# Mutations in a nanobody modelled against an ascorbate-specific EIIA protein

A histidine on a loop, hydrogen-bonded to the binder's backbone, marks the site studied here on the ascorbate-specific PTS system EIIA component from Anaerococcus. The binder is a nanobody (VHH) of 126 residues. All structures and outcomes are computed predictions, and none is measured.

Target sequence: MEFTDKNTEFDIVVKDWEQAILETGKLLEESGYANENYKYNIINDVKNYGSYIMISPNVVIPHTRPENGALKIGCTIITIKNDIYFDDNNKDAIKVLIGFTAIDNKNHLEMLKNIINIIEKGLVDKLNYFLNLSKKDKLIYLNSLVKGGK

Starting nanobody: EVQLVESGGGLVQPGGSLRLSCAASGFTFNPLVSIHWVRRAPGKGEELVARLYTLSRDTYYADSVKGRFTISADISKNTAYLQMNSLRVEDTAVYYCARNGLVEDDGYVGPGRDHWGQGTLVTVSS

Modelled complex:
């Protein structure tokens, strides 16, 4: 996978977690990975199940079932400049959203392995460093993790 | 079937220690889940006591227990722990282990149901 200006959006300001997921879904849609319904299905899942998509402090992986609007395999990354939170008792602000789609179970598991590797190698213990990089350097940093990590 | 079984509660004097265990079955601890300890004292609502993110090993502690309680997990035993030191009377509660996060079901990884065990009673009394 490769990150470009077309599948990333850095340092945006949003009012709440729903807007953050809508921006993630819009980016997935514009990149051709998902249809317009995918983002709303993610929001419904979060409303029903809480902040389950936060798998590391400040890092969330918005996604839903392939039949809920996935068109092809893809990944997007958004960073949030302001502090926003889920509505449950989760105390960690949302700062990085790694949205993704998959079309079958094999692609789903492979995408998750790649995302876990990015988080583990590049965002755990290094989140503040990453968030303070320029937009250009964020992109370079992310691509270095994909090409060198594994 | 997914199960979480808490153990290790009991009666202890103020200043004492207890170690709670949470044995998981029907799923494995993996990078996509977090483990929580929640307590409910008589006449009070739920309080999130501690959280452990499996991927990052980052922890959260309520201010009321910070410095006294430690959450941990042993992946090889599929078990989480809450070490409780310097116990106080106000720590008296039923303690529940719970998970949150993503679980695999038939090759799809999505929201898991929150699972709570039966709880284990901790009584701190002189």
């Amino acid at each position: 996978m490769e990150f470009t200006d077309k599948n990333t959006e850095f340092d945006i300001v949003v009012k709440d977690w729903e807007q953050a997921i809508l921006e993630t879904g819009k980016l997935l849609e514009e990149s051709g990975y998902a249809n317009e319904n995918y983002k709303y299905n993610i929001i419904n899942d979060v409303k029903n199940y809480g902040s389950y998509i936060m798998i590391s402090p400040n890092v969330v992986i918005p996604h839903t079932r392939p039949e809920n609007g996935a068109l092809k395999i893809g990944c997007t990354i958004i960073t949030i400049k302001n502090d926003i939170y889920f509505d449950d008792n989760n105390k960690d602000a949302i700062k990085v959203l790694i949205g993704f789609t998959a079309i079958d179970n094999k692609n789903h598991l492979e995408m998750l392995k790649n995302i876990i590797n990015i988080i583990e190698k590049g965002l755990v213990d290094k989140l503040n460093y990453f968030l303070n990089l320029s937009k250009k350097d964020k992109l370079i940093y992310l691509n270095s993790l994909v090409k060198g990590g594994k | 079937e997914v199960q979480l079984v808490e153990s290790g509660g009991g009666l202890v004097q103020p200043g004492g220690s207890l170690r709670l265990s949470c044995a998981a079955s029907g799923f494995t601890f993996n990078p996509l889940v977090s483990i929580h300890w929640v307590r409910r004292a008589p006449g009070k609502g739920e309080e999130l006591v501690a959280r452990l993110y499996t991927l990052s090993r980052d922890t959260y502690y309520a201010d009321s227990v910070k410095g006294r309680f430690t959450i941990s997990a042993d992946i090889s035993k599929n078990t989480a722990y809450l070490q409780m030191n310097s116990l106080r009377v106000e720590d008296t509660a039923v303690y529940y282990c719970a998970r949150n996060g993503l679980v695999e079901d038939d090759g799809y990884v999505g929201p898991g149901r929150d699972h709570w065990g039966q709880g284990t009673l901790v009584t701190v009394s002189s």

Numbering runs sequentially along each chain and follows no antibody scheme. At the start, the binder's CDR3 covers that histidine, His63, along with target Tyr52, Arg65 and His108. CDR2 lies against target Met54 to Pro57 and reaches Asp92 and Ile119, while CDR1 touches target Ile116. Each step mutates the incumbent, the best design so far, and is compared with it.

## 1. Positions 32, 102, 106 and 107

In the variant combining leucine 32 to aspartate, leucine 102 to isoleucine, aspartate 106 to phenylalanine and glycine 107 to phenylalanine, the predicted interaction with the target is greatly weakened. No reliable pose emerges. In the incumbent, Leu32 rests on target Ile116, Leu102 sits among target Tyr52, Ile55, Ile61 and His63, and the Asp106 backbone bonds to target Asn105. A charge beside Ile116 or added bulk in CDR3 could be responsible, but the effects cannot be separated.

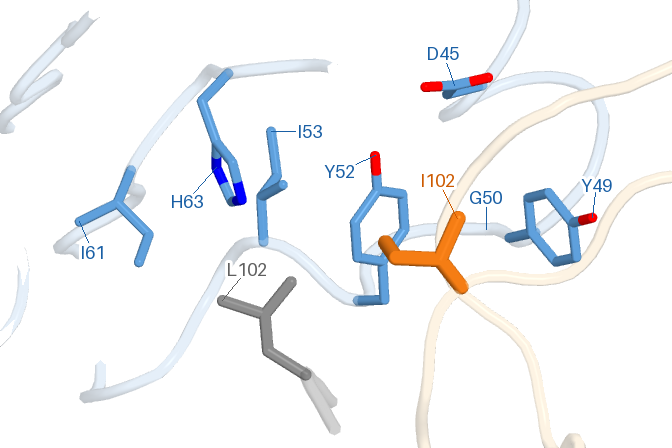
Leucine 102 to isoleucine, overlaid on the incumbent's pose, with the old side chain gray, the new one orange and target residues including Tyr52, Ile61 and His63 blue. The close-ups each come from a single predicted structure, whose polar contacts are dashed; some don't hold up in repeat predictions, and the text doesn't count them.

## 2. Position 53

When tyrosine 53 to leucine is modelled, the complex is strongly destabilized. The tyrosine lies along target Met54 to Pro57 and hydrogen-bonds to Asp92, whereas the variant cannot be placed with confidence. Leucine lacks both the flat ring and the hydroxyl, and either loss may matter.

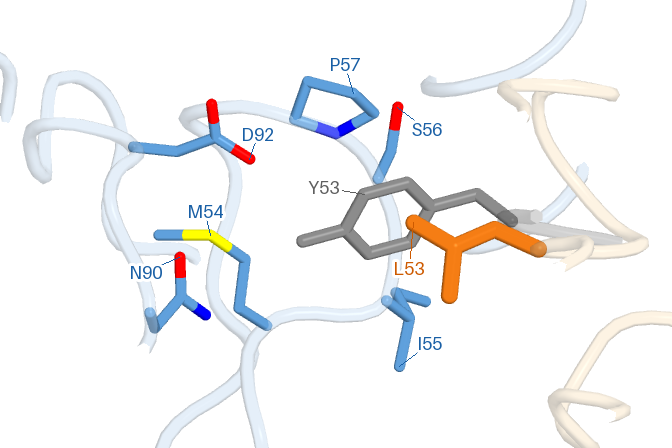
Tyrosine 53 to leucine, beside target Met54 to Pro57, Asn90 and Asp92.

## 3. Position 55

The predicted outcome of leucine 55 to glutamine is a large loss of engagement. Binder Leu55 presses against Ile119 and Glu120 on a target helix, and the variant has no dependable pose. A polar amide probably suits this largely nonpolar contact poorly.

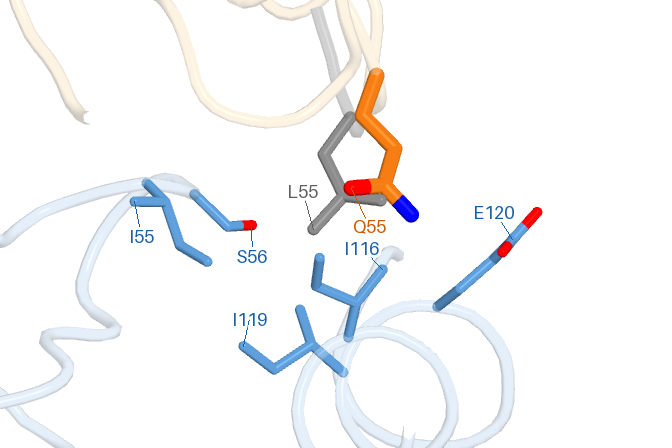
Leucine 55 to glutamine, near target Ile55, Ile116, Ile119 and Glu120.

## 4. Positions 31, 58 and 100

Together, proline 31 to arginine, aspartate 58 to serine and asparagine 100 to serine are expected to raise affinity. Arg31 exchanges the proline's contact with target Ile116 for a salt bridge to target Glu120. Ser58 still touches target Pro57, Ser100 stays marginal, and binder Leu55 gains contact with target Ile55. Both the new ion pair and the removal of a negative charge may help. This variant becomes the incumbent.

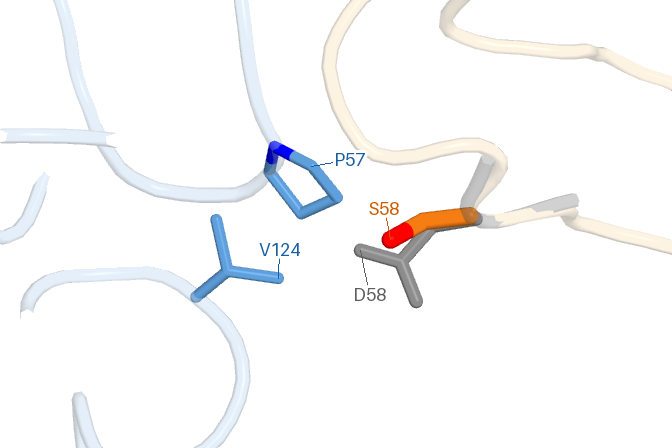
Aspartate 58 to serine, with target Pro57 and Val124.

## 5. Positions 33, 58, 111 and 114

The variant with valine 33 to histidine, serine 58 to arginine, proline 111 to glycine and aspartate 114 to glutamate is predicted to bind more tightly than the incumbent. Arg58 extends along target Pro57 and Val124 to form a salt bridge with Asp125, a plausible source of the gain, though not isolated here. His33 and Glu114 make no lasting contact, and Gly111 gives up the proline's packing against target Tyr49 and Tyr52. Some contacts with target Asn90, His108 and Ile119 also lapse. All four mutations are carried forward.

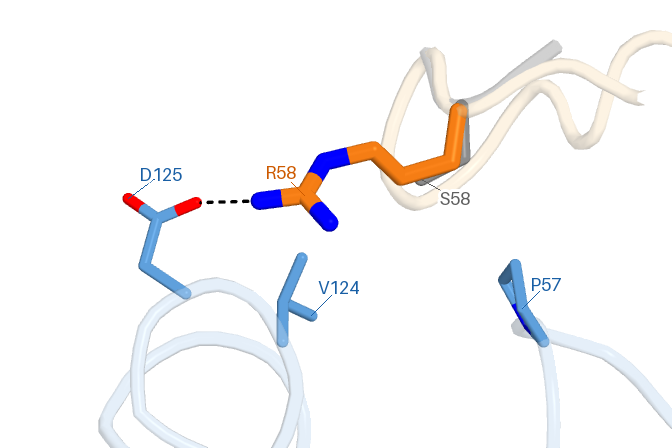
Serine 58 to arginine, with target Pro57, Val124 and Asp125.

## 6. Positions 31, 101, 108 and 112

In the variant combining arginine 31 to serine, glycine 101 to glutamate, tyrosine 108 to asparagine and glycine 112 to tryptophan, the computed interaction is much weaker. No credible pose is found. The mutations remove the arginine paired with target Glu120 and a ring that spans target Thr64 to Pro66, Asn105 and His108. They also add side chains where glycines skim target Tyr52. Lost contacts and crowding are both possible causes.

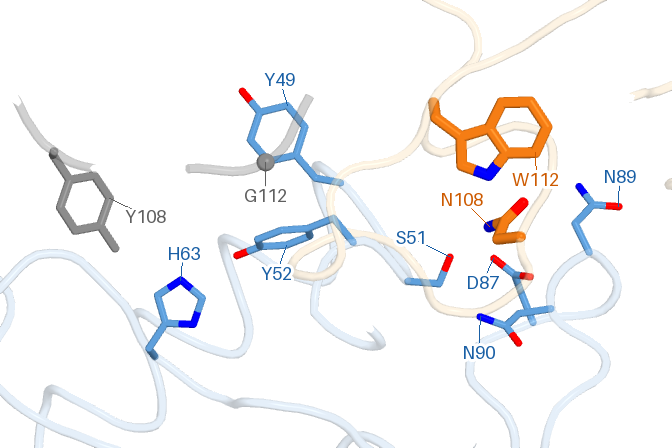
Tyrosine 108 to asparagine and glycine 112 to tryptophan, overlaid on the incumbent's pose, with target residues including Tyr49, Tyr52 and His63.

## 7. Position 53

When tyrosine 53 to phenylalanine is modelled, the complex is destabilized. The ring still lies along target Met54 to Pro57, but the hydrogen bond and packing with Asp92 disappear. The penalty is smaller than with leucine, which suggests that ring and hydroxyl each contribute.

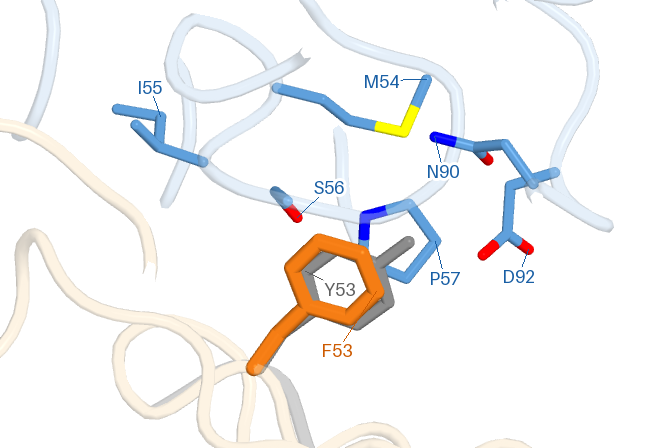
Tyrosine 53 to phenylalanine, beside target Met54 to Pro57, Asn90 and Asp92.

## 8. Position 101

The outcome of glycine 101 to valine is a large loss in predicted engagement. Either residue only grazes target Tyr52, so the local contacts do not explain the result. Elsewhere, binder Asp105 loses a salt bridge to target Arg65, while framework Leu48 gains contact with target Asn89. A branched side chain may disfavor a CDR3 conformation that glycine allows.

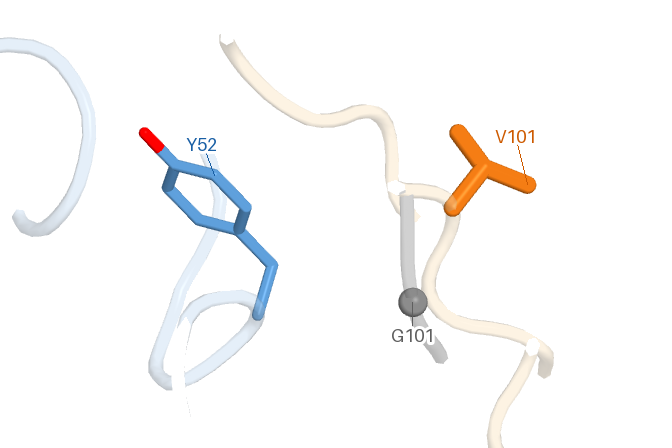
Glycine 101 to valine, next to target Tyr52.

## 9. Positions 55, 58, 107 and 110

Combining leucine 55 to isoleucine, arginine 58 to lysine, glycine 107 to proline and glycine 110 to arginine is expected to lower affinity sharply. Ile55 still meets the target helix, Lys58 keeps the bridge to target Asp125, and Pro107 adds packing against target His108 and Leu109. However, Arg110 loses the glycine's backbone hydrogen bond to target His63. Binder Asp105 and Tyr108 lose their polar links to target Arg65, and the bond between binder Ser56 and target Ser56 breaks. These losses may outweigh the added packing.

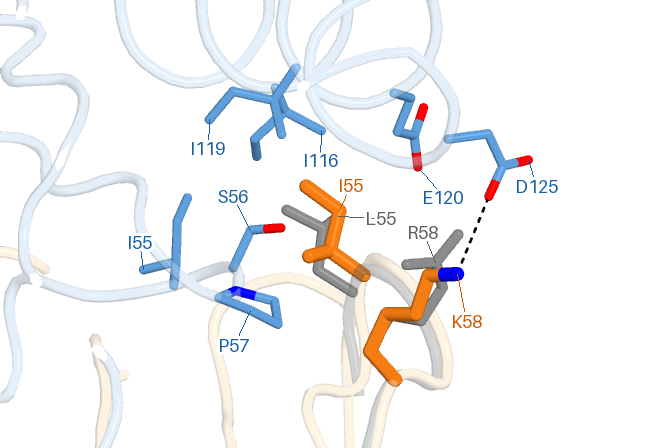
Leucine 55 to isoleucine and arginine 58 to lysine, with target residues including Pro57, Ile116, Ile119 and Asp125.

## 10. Positions 53, 58, 112 and 113

The variant with tyrosine 53 to tryptophan, arginine 58 to serine, glycine 112 to serine and arginine 113 to serine is predicted to bind less tightly than the incumbent. Trp53 covers target Met54 to Pro57 and reaches Asn90, but makes no bond to Asp92. Ser58 loses target Val124 and Asp125, and the bond between the two chains' Ser56 residues again breaks. Binder positions 112 and 113 are peripheral, so the CDR2 losses seem the likelier cause.

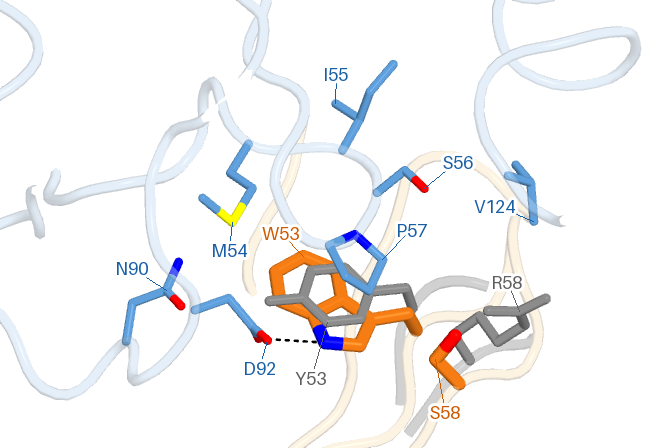
Tyrosine 53 to tryptophan and arginine 58 to serine, with target Met54 to Pro57, Asn90, Asp92 and Val124.

## 11. Position 110

In the glycine 110 to tyrosine variant, the predicted interaction is strengthened. Tyr110 lies against target Arg65 and hydrogen-bonds to it, replacing the glycine's backbone bond to target His63. An aromatic ring with a hydroxyl suits arginine's flat, hydrogen-donating end. Binder Leu32, Leu48 and Leu55 also gain contact with target Ile55, Asn89 and Ile119, respectively. These gains apparently outweigh the loss of the polar links from binder Asp105 and Tyr108 to Arg65, and of Tyr108's contact with target Thr64. The variant becomes the incumbent.

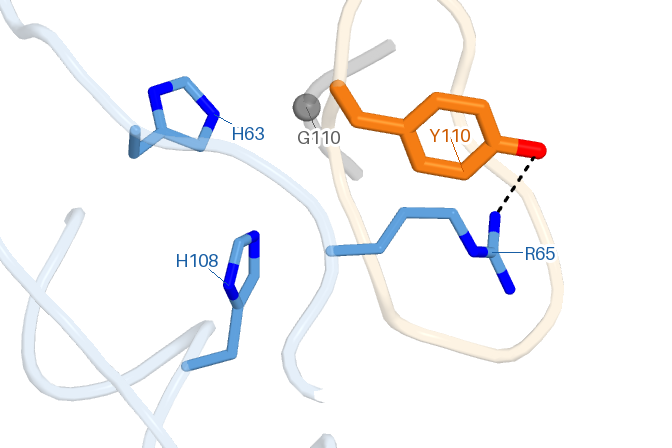
Glycine 110 to tyrosine, with target His63, Arg65 and His108.

## 12. Position 58

When arginine 58 to serine is modelled alone, the complex is destabilized. Serine touches target Pro57 but falls short of Val124 and Asp125. Binder Leu32 and Tyr53 also lose packing against target Ile55 and Asp92, respectively. This reversal supports a role for the arginine in the gain at step 5.

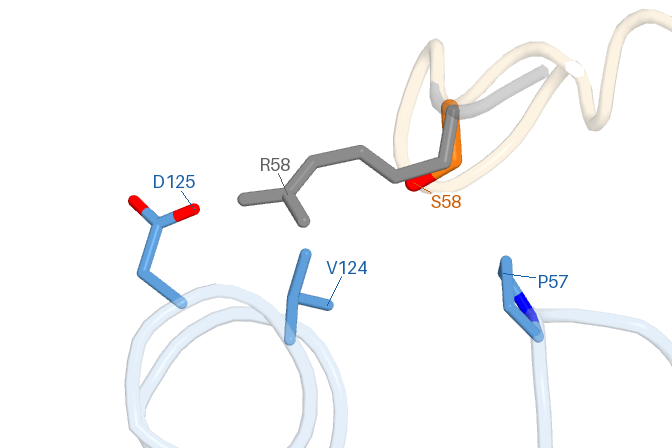
Arginine 58 to serine, with target Pro57, Val124 and Asp125.

## 13. Position 58

The computed outcome of arginine 58 to aspartate is a large loss of engagement. Like serine, aspartate retains only target Pro57. Binder Tyr53 loses packing against target Asp92, and binder Ser56 its bond to target Ser56. Repulsion from target Asp125 probably explains why aspartate fares worse than serine.

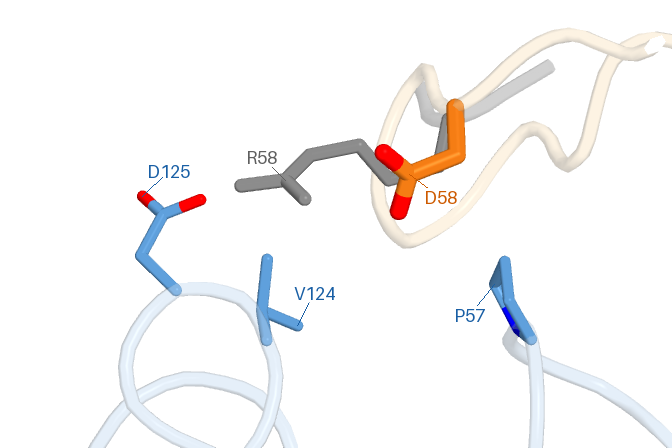
Arginine 58 to aspartate, with target Pro57, Val124 and Asp125.

## 14. Positions 102, 110 and 111

Together, leucine 102 to phenylalanine, tyrosine 110 to glutamate and glycine 111 to phenylalanine are expected to lower affinity greatly. Phe102 keeps contact with target Tyr52. Despite its complementary charge, Glu110 fails to engage target Arg65, which Phe111 now touches. Binder Asp106 and Tyr108 lose their hydrogen bonds to target Asn105, suggesting that the altered CDR3 sits differently.

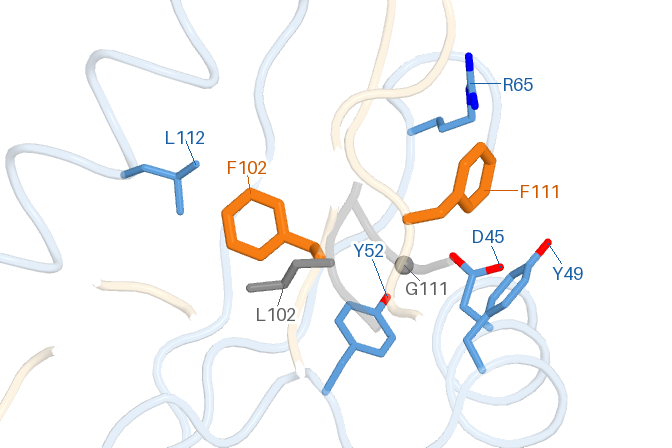
Leucine 102 to phenylalanine and glycine 111 to phenylalanine, with target residues including Tyr49, Tyr52 and Arg65.

## 15. Position 111

The glycine 111 to alanine variant is predicted to bind less tightly than the incumbent. Alanine settles against target Tyr49 and Tyr52, and binder Leu102 gains target Ile55 and Ile61. However, binder Leu32, Leu48 and Leu55 lose the contacts acquired at step 11. A closer local fit may shift the binder at the expense of the wider interface.

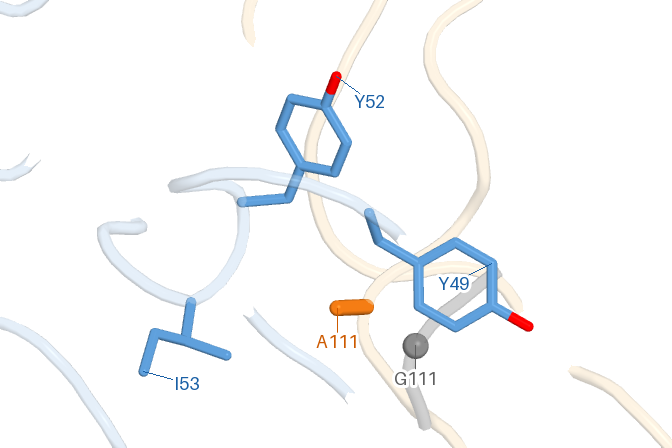
Glycine 111 to alanine, with target Tyr49, Tyr52 and Ile53.

## 16. Positions 53, 101 and 109

In the variant combining tyrosine 53 to lysine, glycine 101 to tryptophan and valine 109 to threonine, the modelled interaction is severely weakened. No trustworthy pose results. In the incumbent, Tyr53 bonds to target Asn90 and Asp92, while Val109 touches target Leu112 and bonds through its backbone to target His63 and His108. Positions 53 and 101 are each sensitive on their own, so the effect of threonine remains unknown.

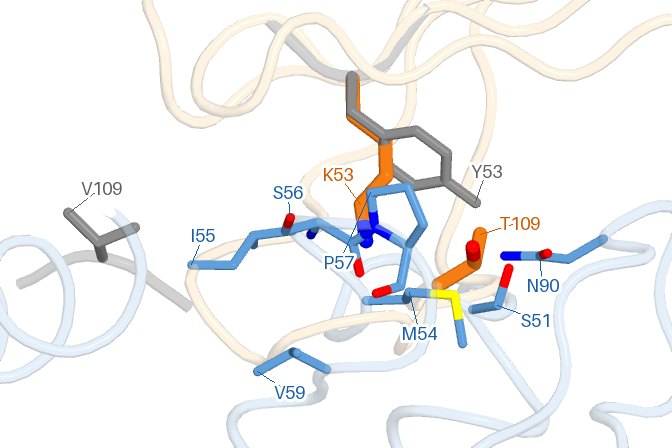
Tyrosine 53 to lysine and valine 109 to threonine, overlaid on the incumbent's pose, with target residues including Met54 to Pro57 and Asn90.

## The resulting design and the target's preferences

The best design is that of step 11, which is predicted to bind far better than the start, with a confidently modelled interface. Its changed residues are Arg31, His33, Arg58, Ser100, Tyr110, Gly111 and Glu114.

Final nanobody: EVQLVESGGGLVQPGGSLRLSCAASGFTFNRLHSIHWVRRAPGKGEELVARLYTLSRRTYYADSVKGRFTISADISKNTAYLQMNSLRVEDTAVYYCARSGLVEDDGYVYGGREHWGQGTLVTVSS

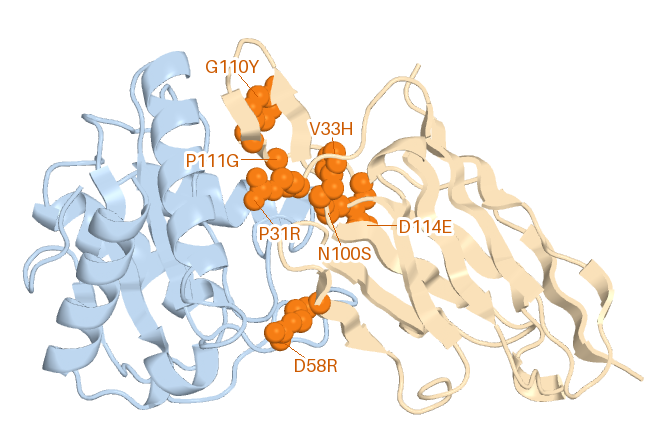
The final complex, with the target pale blue, the binder pale orange and side chains that differ from the start as orange spheres.

In CDR2, the predictions favor tyrosine at 53, with its ring on the target loop and its hydroxyl near target Asp92. They also favor a nonpolar leucine at 55 against target Ile119, and a long, positive side chain at 58 that reaches target Asp125. In CDR1, Arg31 pairs with target Glu120 and Leu32 covers a hydrophobic patch, although neither is tested alone.

In CDR3, the predictions favor tyrosine at 110 against target Arg65 and glycine at 101 and 111. Binder Asp106, Tyr108 and Val109 supply hydrogen bonds to target Asn105, His63 and His108.

The predictions argue against losing the ring or hydroxyl at binder position 53, a polar amide at 55, a short or especially an acidic residue at 58, and added bulk at 101 or 111. Extra local packing appears to be of little use when it costs more important contacts elsewhere.